# Reading the interface between a nanobody and a spore coat protein

The starting design is a nanobody that lies against the helices of a bacterial spore coat protein, using all three CDR loops and part of its framework. Every structure and binding outcome here is computed, not measured.

Target sequence: MNEKTMVSDALAGVNGELKTFGDIIPQTENKELKQCLKQMRSQCEMTQEKLYQAAREKHYYVPAPKATREEIEHVKSILAQPRMS

Starting nanobody: DVQLVESGGGLVQPGGSLRLSCAASGFTGDVKIMGWFRQAPGKEREFIGSILVRYGTTFYAVSEKGRFTISRDNSKNTLYLQMNSLRPEDTAVYYCAALSLSRGGKLFDYWGQGTLVTVSS

Here is the predicted structure of the unmutated complex.
Amino acid sequence: MNEKTMVSDALAGVNGELKTFGDIIPQTENKELKQCLKQMRSQCEMTQEKLYQAAREKHYYVPAPKATREEIEHVKSILAQPRMS
Amino acid sequence: DVQLVESGGGLVQPGGSLRLSCAASGFTGDVKIMGWFRQAPGKEREFIGSILVRYGTTFYAVSEKGRFTISRDNSKNTLYLQMNSLRPEDTAVYYCAALSLSRGGKLFDYWGQGTLVTVSS
């Protein structure tokens, strides 16, 4: 298993964990548990930032490409079409 | 579903040690957080600490620093709570809990039945 695959898998995992924290922390009423969950989130955020930076510096992670002008214009033409009801 | 079964509770003298186990069974592939709670008679349930399963990182309630250690054996899907320097105030039913999915207002989806720890001379 090469470094690119290891970093990509780890980045996907930590991103999923951050989503989970976003779901559960606002619903947590126990103060000590909520503080603990926020600490876990902070650790995951730091790990995610390090992994993301490493992936970007070594070109392991490629952000979604920008839409081309043609793709943008195609979407605009679809949205301008009259709707049938 | 995930099923959690605690064991290892019992009677122990002050200053003693005890290790609790929580065996997880069923589908555990998406369990993200496991934790320990306790409830003494007449008191609200108290958070002790938890483990972030992916990395094994542990986090504790401020009040429990230094005496309790959480660990997990991934190959056996077993969570542990090592309790040292036990005091009569630690007498409670101890619960294992797991989070696999967010479910409308609930933090932990699964709970064990509890194991009683009594600290008394």
């Amino acid at each position: 298993m090469n470094e690119k695959t290891m970093v990509s898998d780890a980045l996907a995992g930590v991103n999923g964990e951050l989503k989970t924290f976003g779901d559960i922390i606002p619903q947590t009423e126990n103060k000590e548990l909520k503080q603990c969950l926020k600490q876990m989130r902070s650790q995951c955020e730091m790990t995610q930032e390090k992994l993301y930076q490493a992936a970007r510096e070594k070109h392991y992670y490629v952000p979604a490409p920008k839409a081309t002008r043609e793709e943008i214009e195609h979407v605009k033409s679809i949205l301008a079409q009259p709707r049938m009801s | 579903d995930v099923q959690l079964v605690e064991s290892g509770g019992g009677l122990v003298q002050p200053g003693g040690s005890l290790r609790l186990s929580c065996a997880a069974s069923g589908f555990t592939g998406d369990v993200k957080i496991m934790g320990w709670f306790r409830q003494a008679p007449g008191k609200e349930r108290e958070f002790i600490g938890s483990i972030l399963v992916r990395y094994g990182t542990t986090f504790y309630a401020v009040s429990e620093k230094g005496r309790f250690t959480i660990s997990r054996d991934n190959s056996k899907n077993t969570l542990y709570l090592q309790m040292n320097s036990l005091r009569p105030e630690d007498t409670a039913v101890y619960y294992c809990a797991a989070l696999s999915l967010s479910r409308g207002g609930k933090l932990f989806d699964y709970w064990g039945q509890g194991t009683l720890v009594t600290v008394s001379s």

Numbering is sequential along each chain, not an antibody scheme. The binder's I33, F37, F47, F59, L107 and F108 cover a hydrophobic patch that includes target F21, I24, L33, C36, L37 and M40, while its R54 forms a salt bridge with target E17. Each variant is made from and compared with the best design so far, the parent, which only an improvement replaces.

## Y to L at position 55

Y55 in CDR2 rests against target T47. What happens with leucine there?

The modelled interface holds steady. L55 only grazes target C44 and T47, suggesting that the ring contributes little.

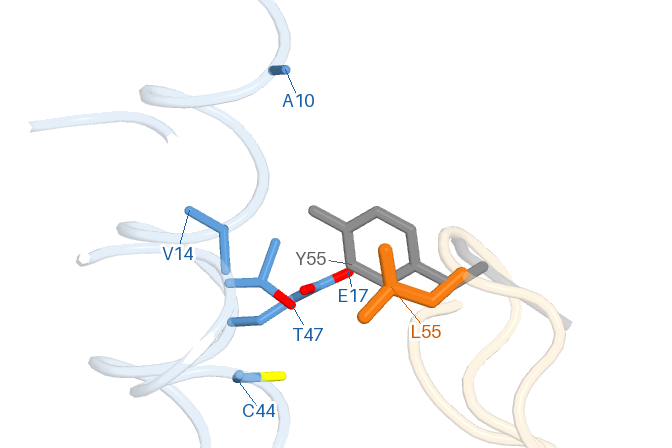
Y to L at position 55, with the old side chain gray, the new one orange and target residues, including C44 and T47, blue. Here and below, any dashes link polar atoms that lie close in one sampled model; some don't hold up in repeat predictions, and the text doesn't count them.

## L to K at position 107

In CDR3, L107 nestles against target I24, L33 and L37. How does lysine fare?

The modelled interface deteriorates. No reliable pose emerges, perhaps because a charge is costly to bury among hydrophobic side chains.

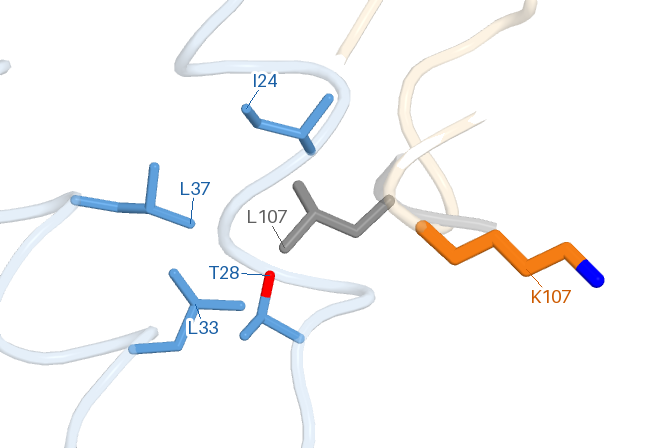
L to K at position 107, laid onto the parent's pose, near target I24, L33 and L37.

## S to Y at position 50

S50 in CDR2 just reaches target C36 and M40. What does a much larger tyrosine do?

It makes the modelled interface deteriorate. The binder's placement becomes uncertain, and a rigid ring may be too bulky for this space.

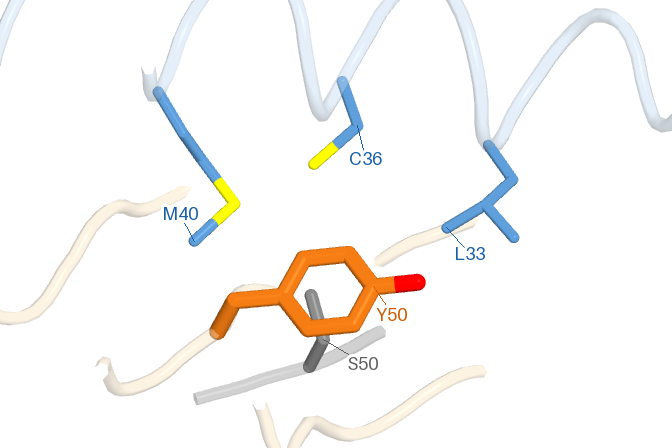
S to Y at position 50, beside target L33, C36 and M40.

## S to Y at position 102

S102 in CDR3 has no consistent target contact. Does tyrosine make a difference?

The modelled interface is about as good as before. Y102 lies against target D23 and hydrogen-bonds to Q27, but these added contacts bring no clear benefit.

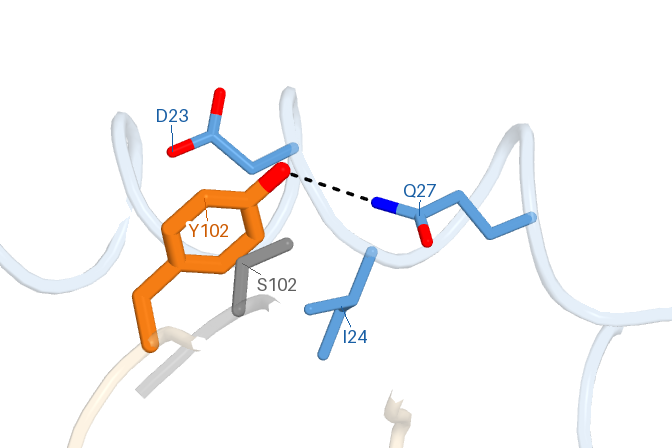
S to Y at position 102, with target D23, I24 and Q27.

## F to I at position 59, L to Q at position 107

F59 in CDR2 spans target C36, Q39, M40 and Q43, while the binder's L107 meets target I24, L33 and L37. What follows from replacing both?

The modelled interface deteriorates, leaving no dependable pose. Losing the broad aromatic face is a plausible cause, though the glutamine could also matter.

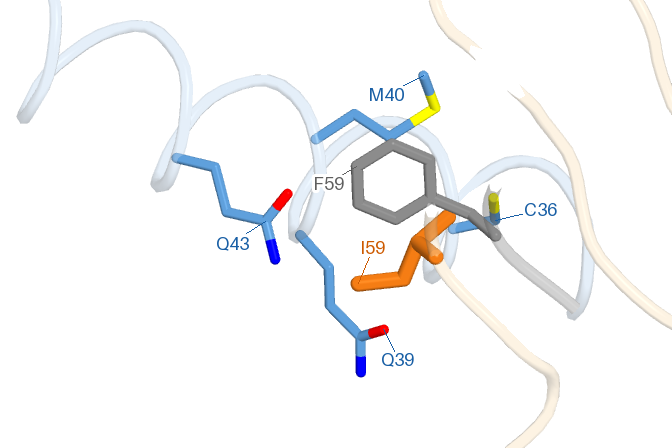
F to I at position 59, with target C36, Q39, M40 and Q43.

## G to L at position 105, L to F at position 107

The backbone of the binder's G105 hydrogen-bonds to target Q27, and its L107 sits on the hydrophobic patch. How does CDR3 take two larger residues?

The result is a deterioration of the modelled interface, with the pose unresolved. The loop may need glycine's flexibility, or phenylalanine may crowd the patch.

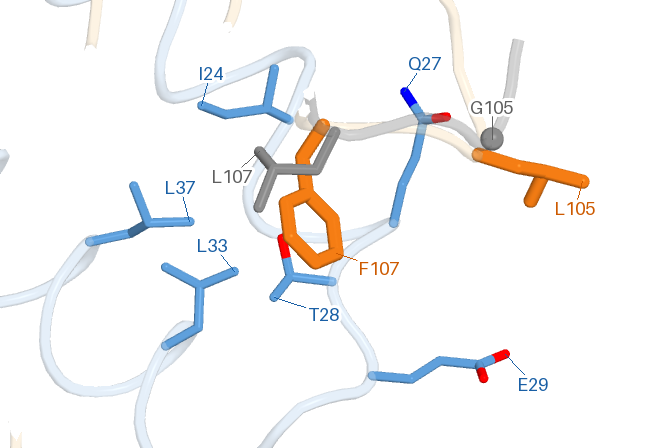
G to L at position 105 and L to F at position 107, laid onto the parent's pose, near target I24, Q27 and L33.

## T to S at position 57, L to T at position 107

T57 in CDR2 has no regular partner, whereas the binder's L107 touches target I24, L33 and L37. What do two smaller, hydroxyl-bearing residues bring?

The modelled interface improves, and this variant becomes the parent. S57 hydrogen-bonds to target Q43, and T107 to target T28 while still touching L33. Framework V62 adds a backbone hydrogen bond to target E32. These polar contacts probably help, but neither substitution can be credited alone.

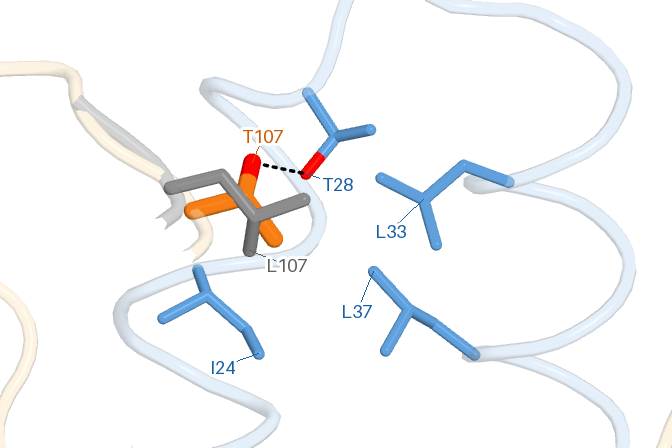
L to T at position 107, with target I24, T28, L33 and L37.

## F to N at position 59, L to Y at position 99

The binder's F59 covers the target helix from C36 to Q43, and L99 in CDR3 skims target T20 and I24. What if one loses a ring and the other gains one?

The modelled interface deteriorates sharply, and the binder shifts. Y99 reaches target I24, L33 and L37, but N59 only brushes the helix, and the binder's K32, I33 and F47 lose target T20, F21 and L33, respectively. Either substitution could drive the displacement.

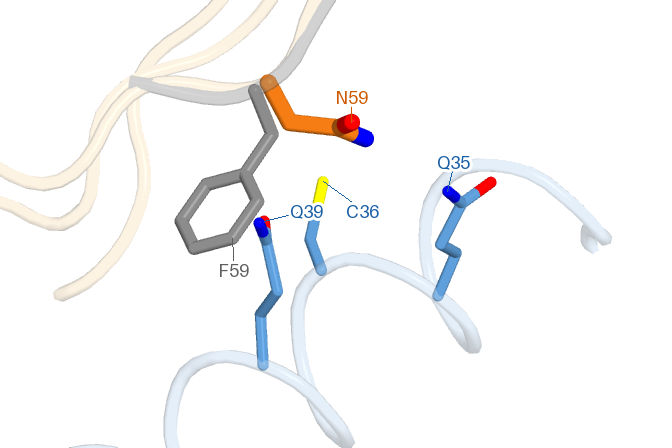
F to N at position 59, with the parent laid onto the new pose, near target Q35, C36 and Q39.

## F to V at position 59, L to M at position 99

The parent still has F59 on that helix and L99 just reaching target T20 and I24. How do hydrophobic replacements compare?

Here too the modelled interface deteriorates badly, and no trustworthy pose is found. Every variant lacking F59 loses ground, which suggests its ring matters, although none changes it alone.

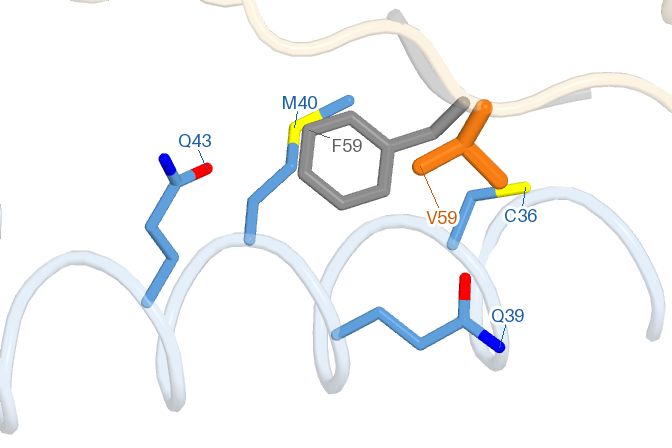
F to V at position 59, laid onto the parent's pose, near target C36, Q39, M40 and Q43.

## I to V at position 33, L to Y at position 52

I33 in CDR1 contacts target F21 and M40, and L52 in CDR2 contacts target M40 and C44. What comes of shrinking one and enlarging the other?

This pair improves the modelled interface and is carried forward. V33 keeps target M40, while Y52 touches target E17, F21, M40 and C44 and hydrogen-bonds to E17. The binder's Y55 also gains contacts. Valine may make room for a ring that offers both packing and a hydroxyl, though the effects cannot be separated.

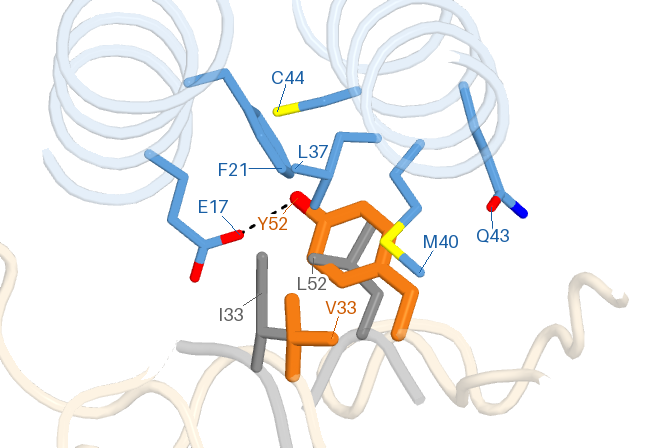
I to V at position 33 and L to Y at position 52, with target E17, F21, M40 and C44.

## K to L at position 32, T to L at position 107

K32 in CDR1 leans on target E17 and T20, while the binder's T107 bonds to target T28 and touches L33. What does leucine at both sites do?

Little changes in the quality of the modelled interface, so the parent stays. L32 adds target F21, and L107 adds target I24 but loses the hydrogen bond. Extra packing may simply offset lost polar interactions.

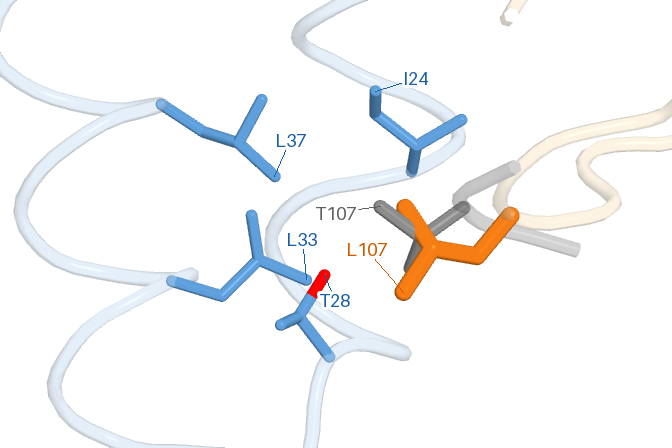
T to L at position 107, with target I24, T28, L33 and L37.

## R to Y at position 54, S to N at position 102

R54 in CDR2 touches target V14 and pairs with E17, while the binder's S102 grazes target I24. How do tyrosine and asparagine fare?

The modelled interface deteriorates severely, with no clear placement for the binder. Losing the salt bridge is the likeliest explanation, but asparagine may contribute.

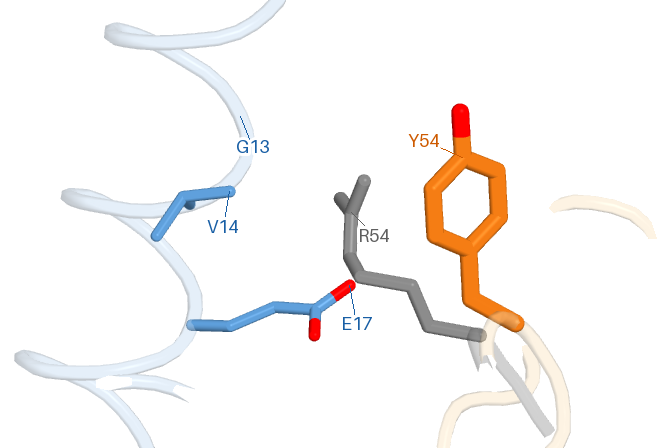
R to Y at position 54, laid onto the parent's pose, near target G13, V14 and E17.

## Y to H at position 55, K to L at position 106

The binder's Y55 now meets target Q43, C44 and T47, hydrogen-bonding to the last, while K106 in CDR3 has no stable contact. What happens when both change?

A steep deterioration of the modelled interface follows. With no reliable pose, contacts cannot show which substitution is responsible.

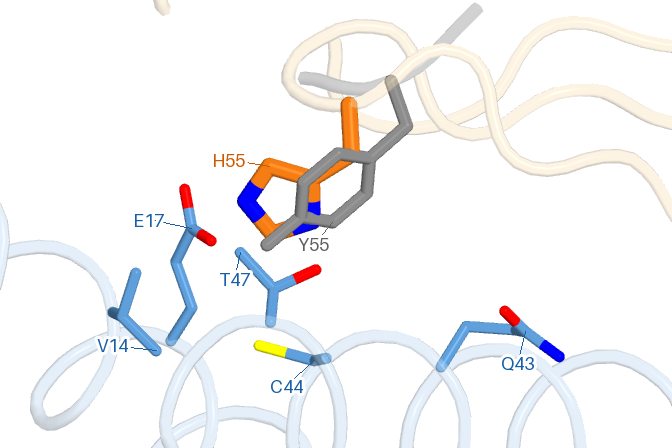
Y to H at position 55, with target Q43, C44 and T47.

## Y to I at position 55

What if only the binder's Y55 changes, trading its packing on target Q43, C44 and T47 and its hydrogen bond for a branched, nonpolar side chain?

The modelled interface improves, and I55 joins the parent. It retains only target Q43, so the contacts do not explain the gain.

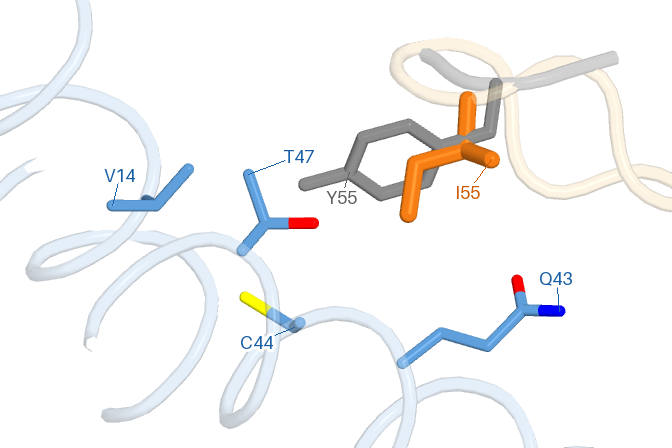
Y to I at position 55, with target V14, Q43, C44 and T47.

## S to I at position 50

The binder's S50 still makes only glancing contact with target C36 and M40. How does isoleucine sit there?

With it, the modelled interface improves, and the substitution is kept. I50 presses against target L33, C36, L37 and M40, apparently filling a hydrophobic gap that suits tyrosine poorly. Elsewhere, some packing is rearranged and the binder's S102 gains a hydrogen bond to target D23.

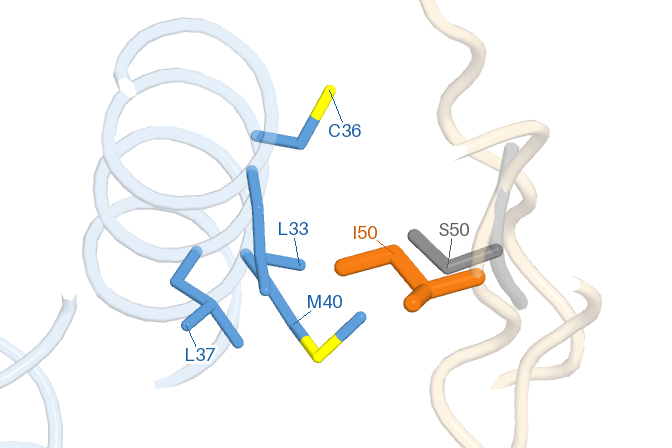
S to I at position 50, with target L33, C36, L37 and M40.

## S to T at position 57, S to R at position 102

The binder's S57 and S102 hydrogen-bond to target Q43 and D23, respectively. What do larger polar residues do?

The modelled interface deteriorates, so both serines stay. T57 keeps its bond, but R102 finds no lasting partner. The lost bond to target D23 may matter, although neither substitution is tested alone.

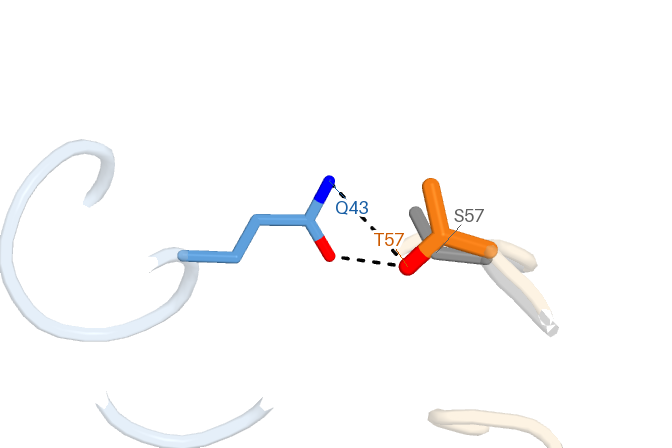
S to T at position 57, beside target Q43.

## What this target wants from a binder

The best design carries V33, I50, Y52, I55, S57 and T107. Its interface is confidently predicted and greatly improved over the start.

Final nanobody: DVQLVESGGGLVQPGGSLRLSCAASGFTGDVKVMGWFRQAPGKEREFIGIIYVRIGSTFYAVSEKGRFTISRDNSKNTLYLQMNSLRPEDTAVYYCAALSLSRGGKTFDYWGQGTLVTVSS

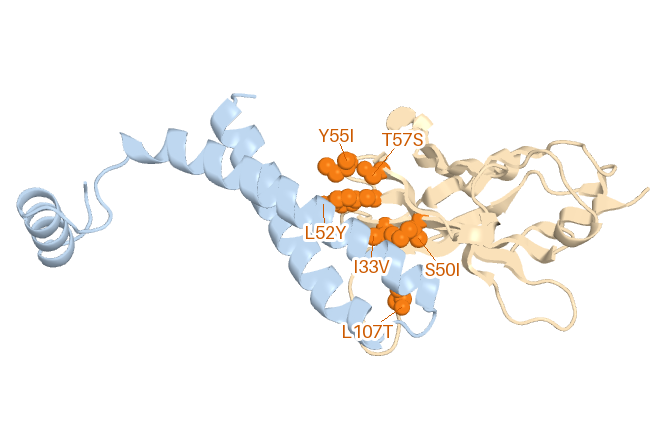
The final complex, with the target pale blue, the binder pale orange and side chains that differ from the start as orange spheres.

The predictions favor a hydrophobic core over target L33, C36, L37 and M40, built from the binder's aliphatic V33 and I50 and aromatic F37, F47, F59 and F108. Around it, they favor matched polar groups: binder R54 and Y52 for target E17, and small hydroxyl residues at positions 57, 102 and 107 for target Q43, D23 and T28. Leucine also appears acceptable at binder position 107, and isoleucine is preferred at 55 for unclear reasons.

In the binder, they disfavor tyrosine at 50 and lysine at 107. Replacing F59, R54 or G105, or placing arginine at 102, also looks risky, though that evidence comes from paired substitutions. Extra contacts alone do not guarantee a better modelled interface.